# A minibinder on the strands of a LEA-2 domain protein

The binder covered a surface made mostly of strands and their adjoining loops, with exposed hydrophobic side chains in one part and several lysines in another. This surface belonged to a late embryogenesis abundant protein from Cannabaceae that contains a LEA-2 subgroup domain. Every structure here was computed, and every binding outcome was inferred from those models rather than measured.

Target sequence: MTLAAFSLLIFYLVLSHWGPRFGVISTLTKLNKLNLEKGNLLNVNITLVTNFTNPNKKAAVDFKHIVVELYFGQTIVATKNVEPGLSVAKGGTGSVEVDIVASKVQLFELEIQRLKNEMLKDKILFEVKGRFLGQSKLWRHHLRYSYRMHGQCTLTFKKPPLGVLVSTKCKTKIFKSFF

Starting minibinder, 94 residues: STTRPYYFEKGDRSLGLSVFENGKKAIARLFPYNEKYYSNPNADALLRKLFSSAGFGSDFLFDFNDDDDDYYDLYDMSAEEAVRLAEKYLERRQ

Structure prediction before any mutation:
């Protein structure tokens, strides 16, 4: 019990500094469609290429139960389950293309004005959240250590048809860990 | 799947709730509407108490807030449950 609790604390500290990372590949990510239907209903199509990085040089990480969520302002625009998950080798990176399509999404009134202004400035801001279960093997396959993680990226696009991702800022946080 | 915006107002307080529904489960975001976006030191504690008294699971609340953001993401509930929670939160004063 005490040794197990101490081991969990040490592993958590290691994961906080050297744990898995969620990100977006800017050169492959594109905003394909963006408009306000009838002035208030958001239509959006994004090819989102996510990447999952494992900086740990001693253990592979399995990324499971991946859910990607797209936000505009405070509005939840779409969600996408990524199945199957992926396994990322020691010190490796894996990528997943996620096609996000949403139609007739009602925005809050303040968000409608924000979107119109962002389109005029040719700088459209979206938020992407990734939620997933990471699993690493402990003690030579004797014990499996699991951790719930959330990644959050702020993405800035040019409007279609160019649709280029010009800025991305991402962070990843361990939400919960357990055996 | 559908996304629905909700707006709640009581006195000088207002709340927004965005609910994404796919089948029987929903994802929701609860946030102050038309207020300045900064943390209320008591809001987090109140919301956690409301979740506990409503019998929701311990891990459905995710807070990725920096000091400048004031919202809560809600998981593992129905759209109806999210609306009831927002109404209860608004009814309880800080």
């Amino acid at each position: 019990m005490t040794l197990a609790a101490f081991s969990l604390l040490i592993f958590y500290l290691v994961l906080s500094h050297w744990g898995p990372r969620f990100g977006v590949i800017s050169t492959l990510t594109k905003l394909n469609k963006l408009n306000l239907e009838k002035g208030n209903l958001l239509n959006v199509n994004i090819t989102l290429v996510t990447n999952f990085t494992n900086p740990n040089k001693k253990a592979a990480v399995d990324f499971k139960h991946i859910v990607v969520e797209l936000y505009f302002g405070q509005t939840i625009v779409a969600t996408k389950n990524v199945e199957p998950g992926l396994s990322v080798a020691k010190g490796g990176t894996g990528s997943v293309e996620v096609d996000i399509v949403a139609s007739k999404v009602q925005l809050f009134e303040l968000e409608i004005q924000r979107l119109k202004n962002e389109m005029l400035k040719d700088k459209i801001l979206f938020e992407v959240k990734g939620r997933f279960l990471g699993q690493s093997k402990l003690w030579r396959h004797h014990l499996r250590y699991s951790y719930r993680m959330h990644g959050q990226c702020t993405l800035t696009f040019k409007k279609p048809p160019l649709g280029v991702l010009v800025s991305t800022k991402c962070k990843t946080k361990i939400f919960k860990s357990f055996f | 799947s559908t996304t629905r915006p909700y707006y709640f107002e009581k006195g000088d307080r207002s709340l927004g709730l965005s609910v994404f529904e796919n089948g029987k489960k929903a994802i929701a975001r609860l946030f102050p509407y038309n207020e300045k976006y900064y943390s209320n030191p008591n809001a987090d504690a109140l919301l956690r108490k409301l979740f506990s008294s409503a019998g929701f699971g311990s891990d459905f609340l995710f807070d990725f807030n920096d000091d400048d953001d004031d919202y809560y993401d809600l998981y593992d509930m129905s759209a109806e449950e999210a609306v009831r929670l927002a109404e209860k939160y608004l009814e309880r004063r800080q």

Each round made one or more swaps in the template, meaning the best design up to that point.

## The binder's strands and the patch around target F108

Round 1 made the swap F31I in the binder's third strand, where the phenylalanine lay against target Q74 and F108. For this variant, predicted affinity declined sharply. No reliable complex emerged, so new contacts could not be read. A shorter, branched side chain probably could not replace the broad face of the ring.

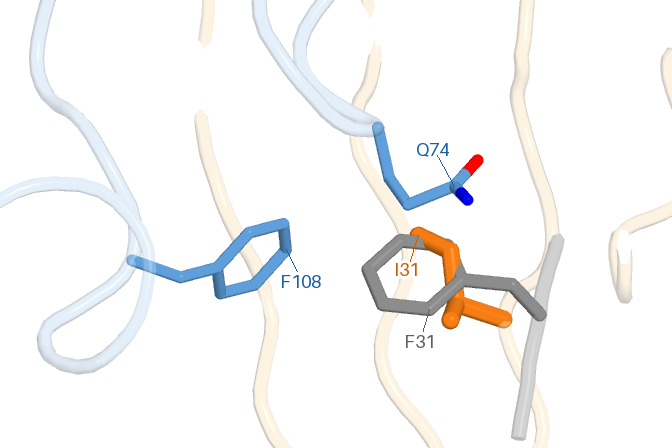
F31I beside target Q74 and F108, with the old side chain in gray, the new one in orange and target residues in blue. The close-ups each come from a single predicted structure, whose polar contacts are dashed; the description keeps to bonds found in a majority of the models.

Round 2 combined G16I, Y33F and D73W. Binder G16 had grazed target F108, Y33 had rested on target F108 and L110, and D73 had formed a salt bridge with target K129. With these swaps, the modelled association seemed to deteriorate greatly. The binder could not be placed with confidence. Crowding near F108 or loss of the charge pair could have been responsible, but neither was tested alone.

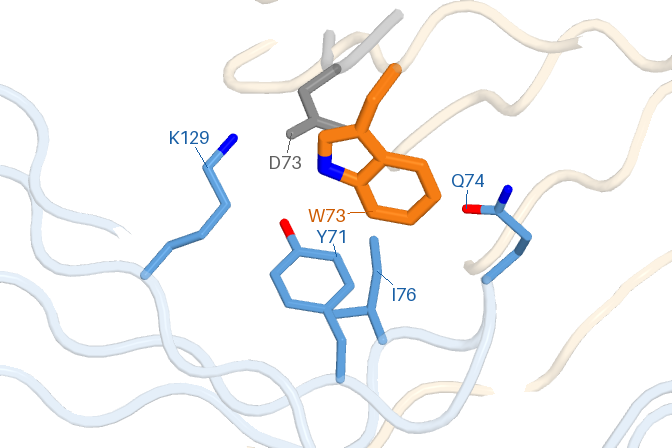
D73W, laid onto the template's pose, with target Y71, Q74, I76 and K129.

Round 3 tried T2F in the first strand, at a threonine with no lasting target contact. The swap was predicted to be neutral for binding and was not kept. The new ring found no partner either, which likely explained the result, although binder Y33 gained a hydrogen bond to the backbone of target E109.

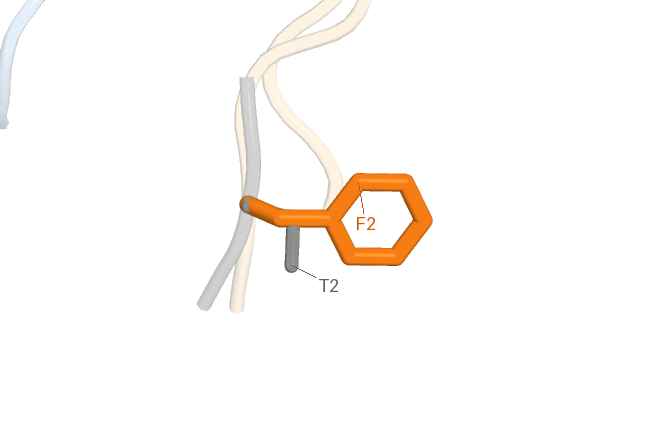
T2F, with no target residue close enough to draw.

## The acidic loop and other sites across the interface

Round 4 made D63N at a loop aspartate that only brushed target K173. Placed in the template, it left predicted binding about where it was and was set aside. The asparagine brushed K173 too, while binder Y75 lost its hydrogen bond to target E69. Neither that bond nor the aspartate's charge appeared to matter much.

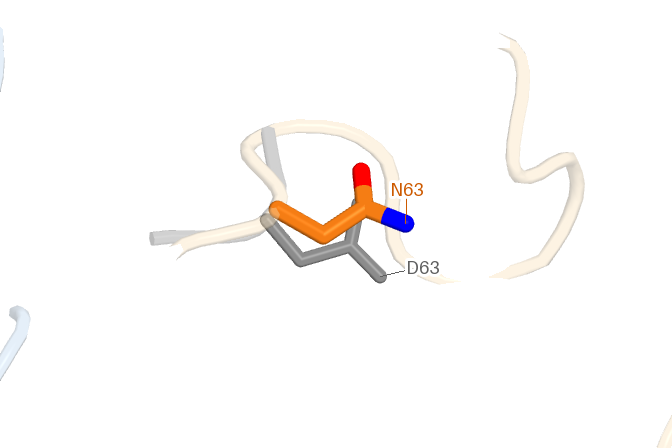
D63N, with no target residue within drawing range.

Round 5 tested Y71K, replacing a binder loop tyrosine that lightly touched target Q74, E127 and Q152. According to the prediction, it made the binder worse at holding the target. Yet the lysine lay against Q74 and formed a salt bridge with E127, and binder Y33 bonded to the backbone of target E109. These added contacts did not explain the decline.

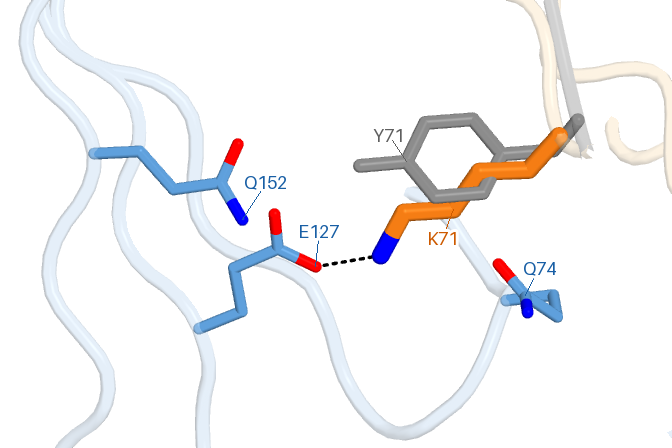
Binder Y71K with target Q74, E127 and Q152.

Round 6 brought together P5N, D63N and F64W. Binder P5, in the first strand, had rested on target Q106 and F108. In the loop, D63 had grazed target K173, and F64 had covered target Q152, K171 and K173. For this variant, predicted affinity improved, and it became the template.

N5 stayed against F108 and hydrogen-bonded to target T75 and the backbone of Q106. W64 kept the old contacts, reached target H150 and G151, and hydrogen-bonded to Q152. N63 remained marginal, and binder Y75 again lost its bond to target E69. Asparagine offers polar groups that proline lacks, and tryptophan adds both surface and a hydrogen-bond donor. Since D63N alone had been neutral, these two were the likelier contributors, in unknown shares.

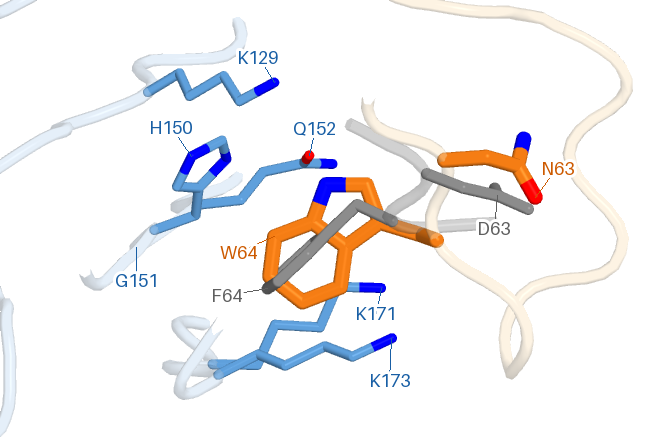
F64W and D63N with target K129, H150, G151, Q152, K171 and K173.

Round 7 made Y37D at a loop tyrosine with no persistent target contact. With this swap, the computed association seemed to deteriorate severely. The model gave no dependable binding arrangement. Direct contacts offered no explanation, though the ring may have supported the binder's own fold.

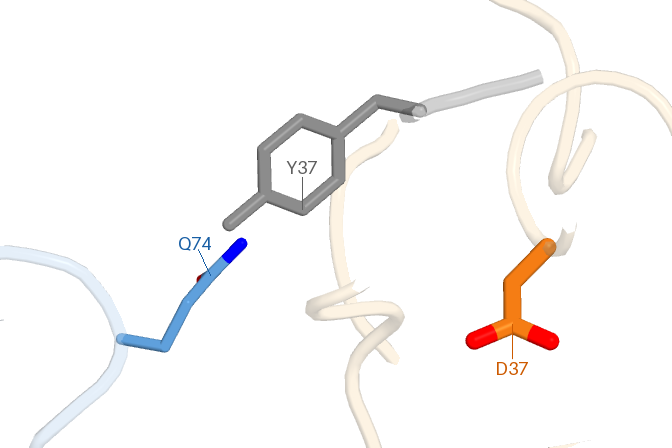
Y37D, laid onto the template's pose, near target Q74.

Round 8 tried F60N at a loop phenylalanine that likewise had no persistent target contact. The swap was predicted to be favorable for binding and joined the template. N60 made no steady contact itself, but binder D69 gained a salt bridge with target K171, and binder Y71 gained a hydrogen bond to target E127. The polar residue may have let the loop settle into a better-fitting shape.

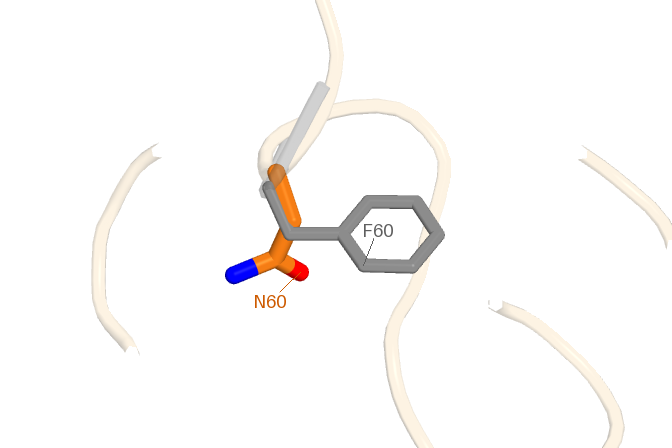
F60N, with no target residue near enough to show.

## The binder's sheet along target Q74 to T79

Round 9 made R29Q in the third strand. The arginine had lain against target Y71 and Q74, hydrogen-bonded to Q74 and paired with E127, despite the nearby positive charge of target K129. Placed in the template, the swap shifted predicted binding very unfavorably. No trustworthy pose remained. Glutamine is shorter and uncharged, so the arginine's reach and salt bridge probably outweighed any repulsion from K129.

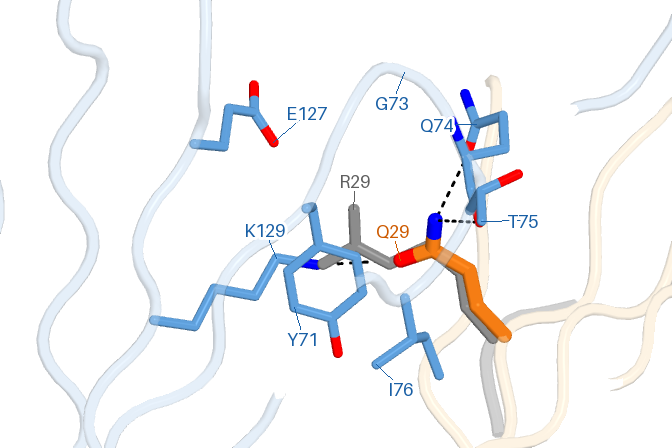
R29Q among target Y71, Q74, I76, E127 and K129.

Round 10 combined N5F, I27D and L61F. Binder N5 had bonded to target T75 and Q106 while touching F108, I27 had sat on target E69 and I76, and L61 had skimmed target F175. According to the prediction, the swaps made the binder far worse at holding the target. Its placement became uncertain. An aspartate facing E69 would be repelled, and phenylalanine cannot make the asparagine's side-chain hydrogen bonds, so more than one cause was plausible.

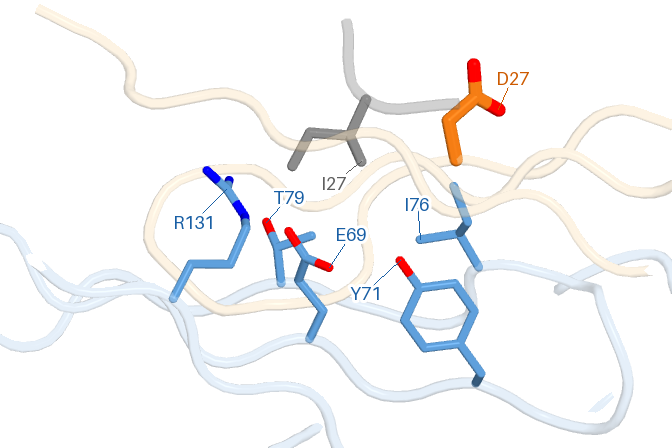
I27D, laid onto the template's pose, with target E69, Y71, I76, T79 and R131.

Round 11 tested F31M at the ring lying against target Q74 and F108. For this variant, computed affinity declined. Methionine kept Q74 but lost F108, and binder R29 lost its hydrogen bond to Q74. Together with F31I, this suggested that an aromatic ring spanned the two target residues better than an aliphatic chain, whether flexible or branched.

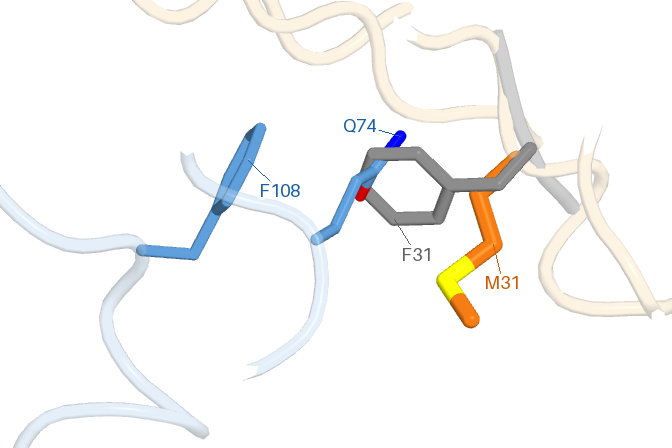
F31M beside target Q74 and F108.

Round 12 made F20H, S58D and R93V. Binder F20, in the second strand, had covered target I76, A78 and T79, while S58 had grazed target F175 and R93 had no regular partner. With these swaps, the modelled association seemed to hold, and the template stayed unchanged. Histidine kept the ring's contacts and added a hydrogen bond to T79, perhaps offsetting its lower hydrophobicity. D58 and V93 gained no contacts.

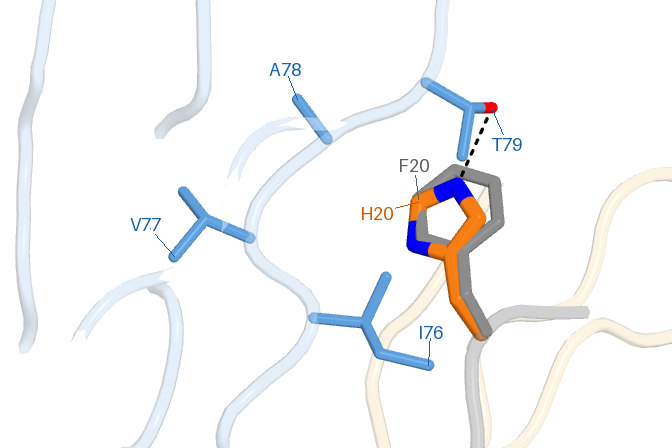
F20H against target I76, V77, A78 and T79.

## The first strand and the binder's loops

Round 13 combined N5I, K24D and W64F. Binder N5 had bonded to target T75 and Q106 beside F108, and K24 had no steady contact. W64 had covered target H150 to Q152 and K171 to K173. The set was predicted to be strongly unfavorable for binding.

I5 kept only F108, and F64 lost target T172 and the hydrogen bond to Q152. Binder F62 also lost target K129, although S18 gained a bond to the backbone of target Q74. The missing hydrogen bonds at positions 5 and 64 were a likely cause, in line with round 6, but no swap was isolated.

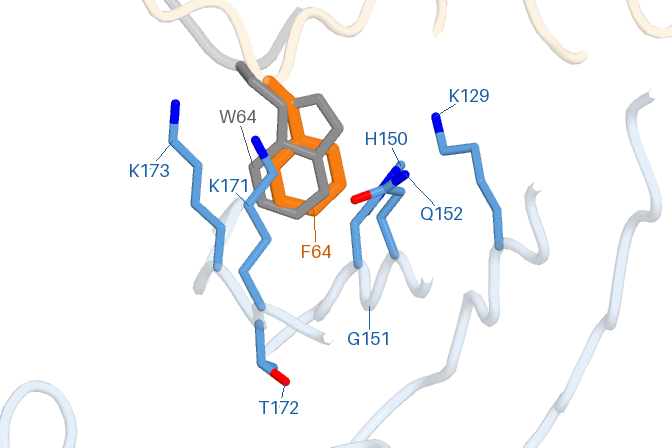
W64F with target K129, H150 to Q152 and K171 to K173.

Round 14 tried N5R, Y6F and D66V. Binder N5 had bridged target T75 and Q106, Y6 had brushed target F108, and D66 had paired with target K171. Placed in the template, the swaps shifted computed binding sharply for the worse.

R5 lay along target Q106 to F108 and bonded to the backbone of L107 instead. F6 had no lasting contact, and V66 only grazed target Q152. Binder Y7 gained target F108 and I27 gained target T79, but S18 lost target T75 and Y33 lost target F108 and L110. The long arginine may have disturbed this patch, with the lost salt bridge as another possible cost.

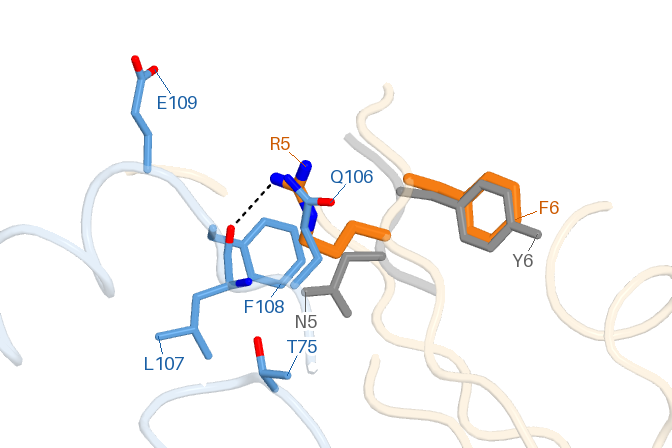
N5R and Y6F with target T75 and Q106 to E109.

Round 15 made Y37E, again replacing the loop tyrosine that had no steady target partner. According to the prediction, it made the binder much worse at holding the target. As with aspartate, no reliable complex formed. Either the ring mattered to the binder's structure or negative charge was poorly tolerated there, and the contacts could not distinguish these guesses.

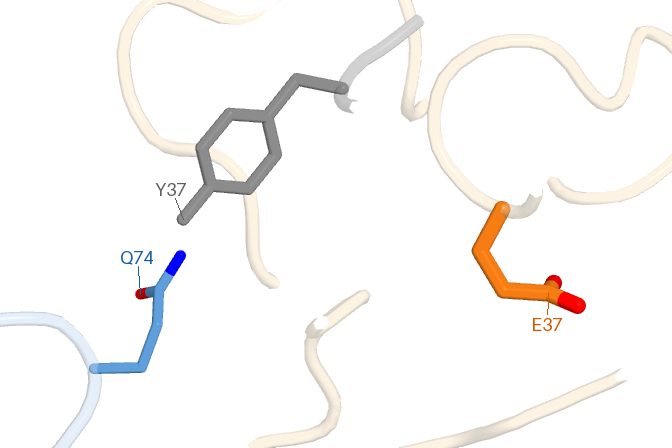
Y37E, laid onto the template's pose, near target Q74.

## Sheet and loop positions together

Round 16 combined K10Y, F20H and N65D. Binder K10 had no regular contact, F20 had covered target I76, A78 and T79, and N65 had skimmed target K173. For this variant, predicted affinity held steady, and the swaps were not kept. H20 again added a bond to T79, D65 formed a salt bridge with K173, and Y10 found no partner. Binder I27 and R29 also reached target T79 and I76, respectively. The new polar pairs perhaps only repaid the cost of displacing water.

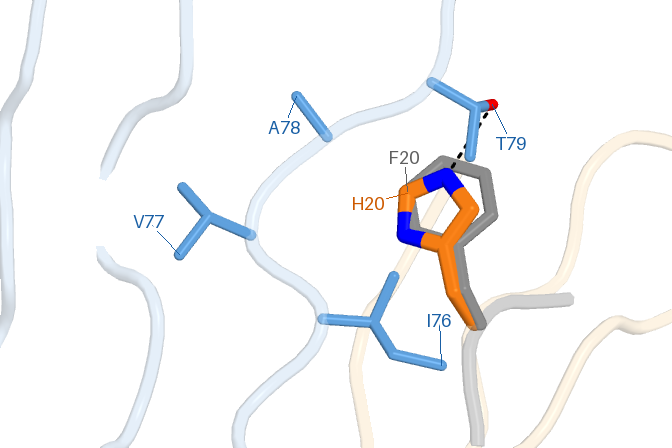
F20H with target I76 to T79.

Round 17 made R29M, F62M and D69Y. Binder R29 had engaged target Y71, Q74 and E127, and F62 had rested on target K129, H150, K173 and F175. D69 had paired with target K171. With these swaps, the predicted association seemed to deteriorate greatly.

M29 still touched target Y71 and Q74 but made no polar bonds, M62 lost K129, and Y69 traded the salt bridge for a hydrogen bond to Q74. Binder W64 lost target T172 and its bond to Q152, and binder Y71 lost its bond to E127. The loss of charge pairs was a plausible cause, consistent with R29Q, though the swaps could not be separated.

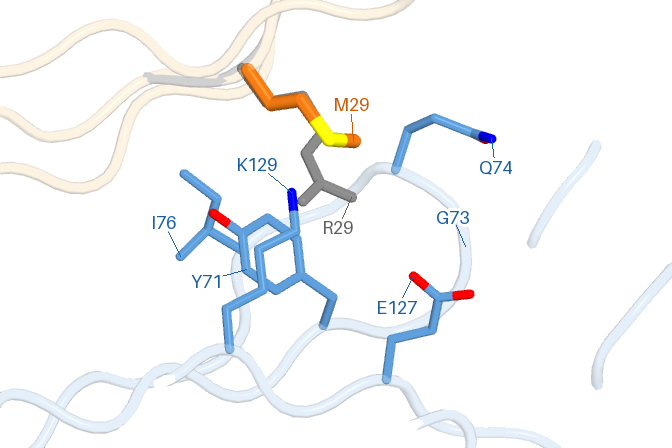
R29M among target Y71, G73, Q74, I76, E127 and K129.

Round 18 tested F20H, D44K and L61F. Binder F20 had lain on target I76, A78 and T79, D44 in the first helix had no steady contact, and L61 had grazed target F175. The set was predicted to be unfavorable for binding. H20 bonded to T79, with the same gains at binder I27 and R29 as in round 16. K44 and F61 gained nothing, and binder W64 lost target G151. Because F20H had appeared in neutral variants, an indirect effect of D44K or L61F seemed more likely.

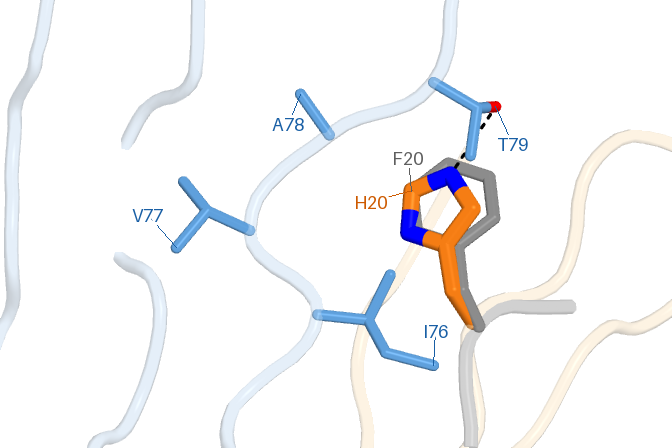
F20H beside target I76, V77, A78 and T79.

## The whole interface

The best design was the template from round 8, carrying P5N, F60N, D63N and F64W. It was predicted to bind far better than the starting design, with a confidently modelled interface.

Final sequence: STTRNYYFEKGDRSLGLSVFENGKKAIARLFPYNEKYYSNPNADALLRKLFSSAGFGSDNLFNWNDDDDDYYDLYDMSAEEAVRLAEKYLERRQ

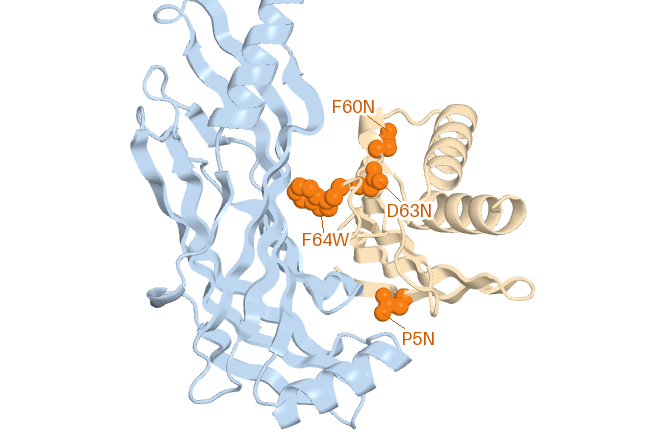
The final complex, with the target in pale blue, the binder in pale orange and side chains that differ from the start as orange spheres.

Around target Q74 and F108, the predictions favored an aromatic ring at binder position 31 and an arginine at 29 that could reach target E127. Asparagine at 5, bonding to target T75 and Q106, also seemed suitable, although it was only tested alongside other swaps. Near target I76, the best design kept a hydrophobic residue at 27 and a ring at 20, where histidine appeared tolerable.

On the lysine-rich part of the target, the favored design placed aromatic residues at binder positions 62 and 64, with tryptophan bonding to target Q152. Its aspartates at 59, 66, 69 and 73 met the target's positive charges, and asparagine was preferred to phenylalanine at 60 despite making no steady contact.

The predictions argued against aliphatic replacements at binder position 31, uncharged ones at 29, acids at 37 and lysine at 71. Less directly, they also disfavored bulky residues at 5, an acid at 27 and removal of the aspartates that paired with target K129 and K171.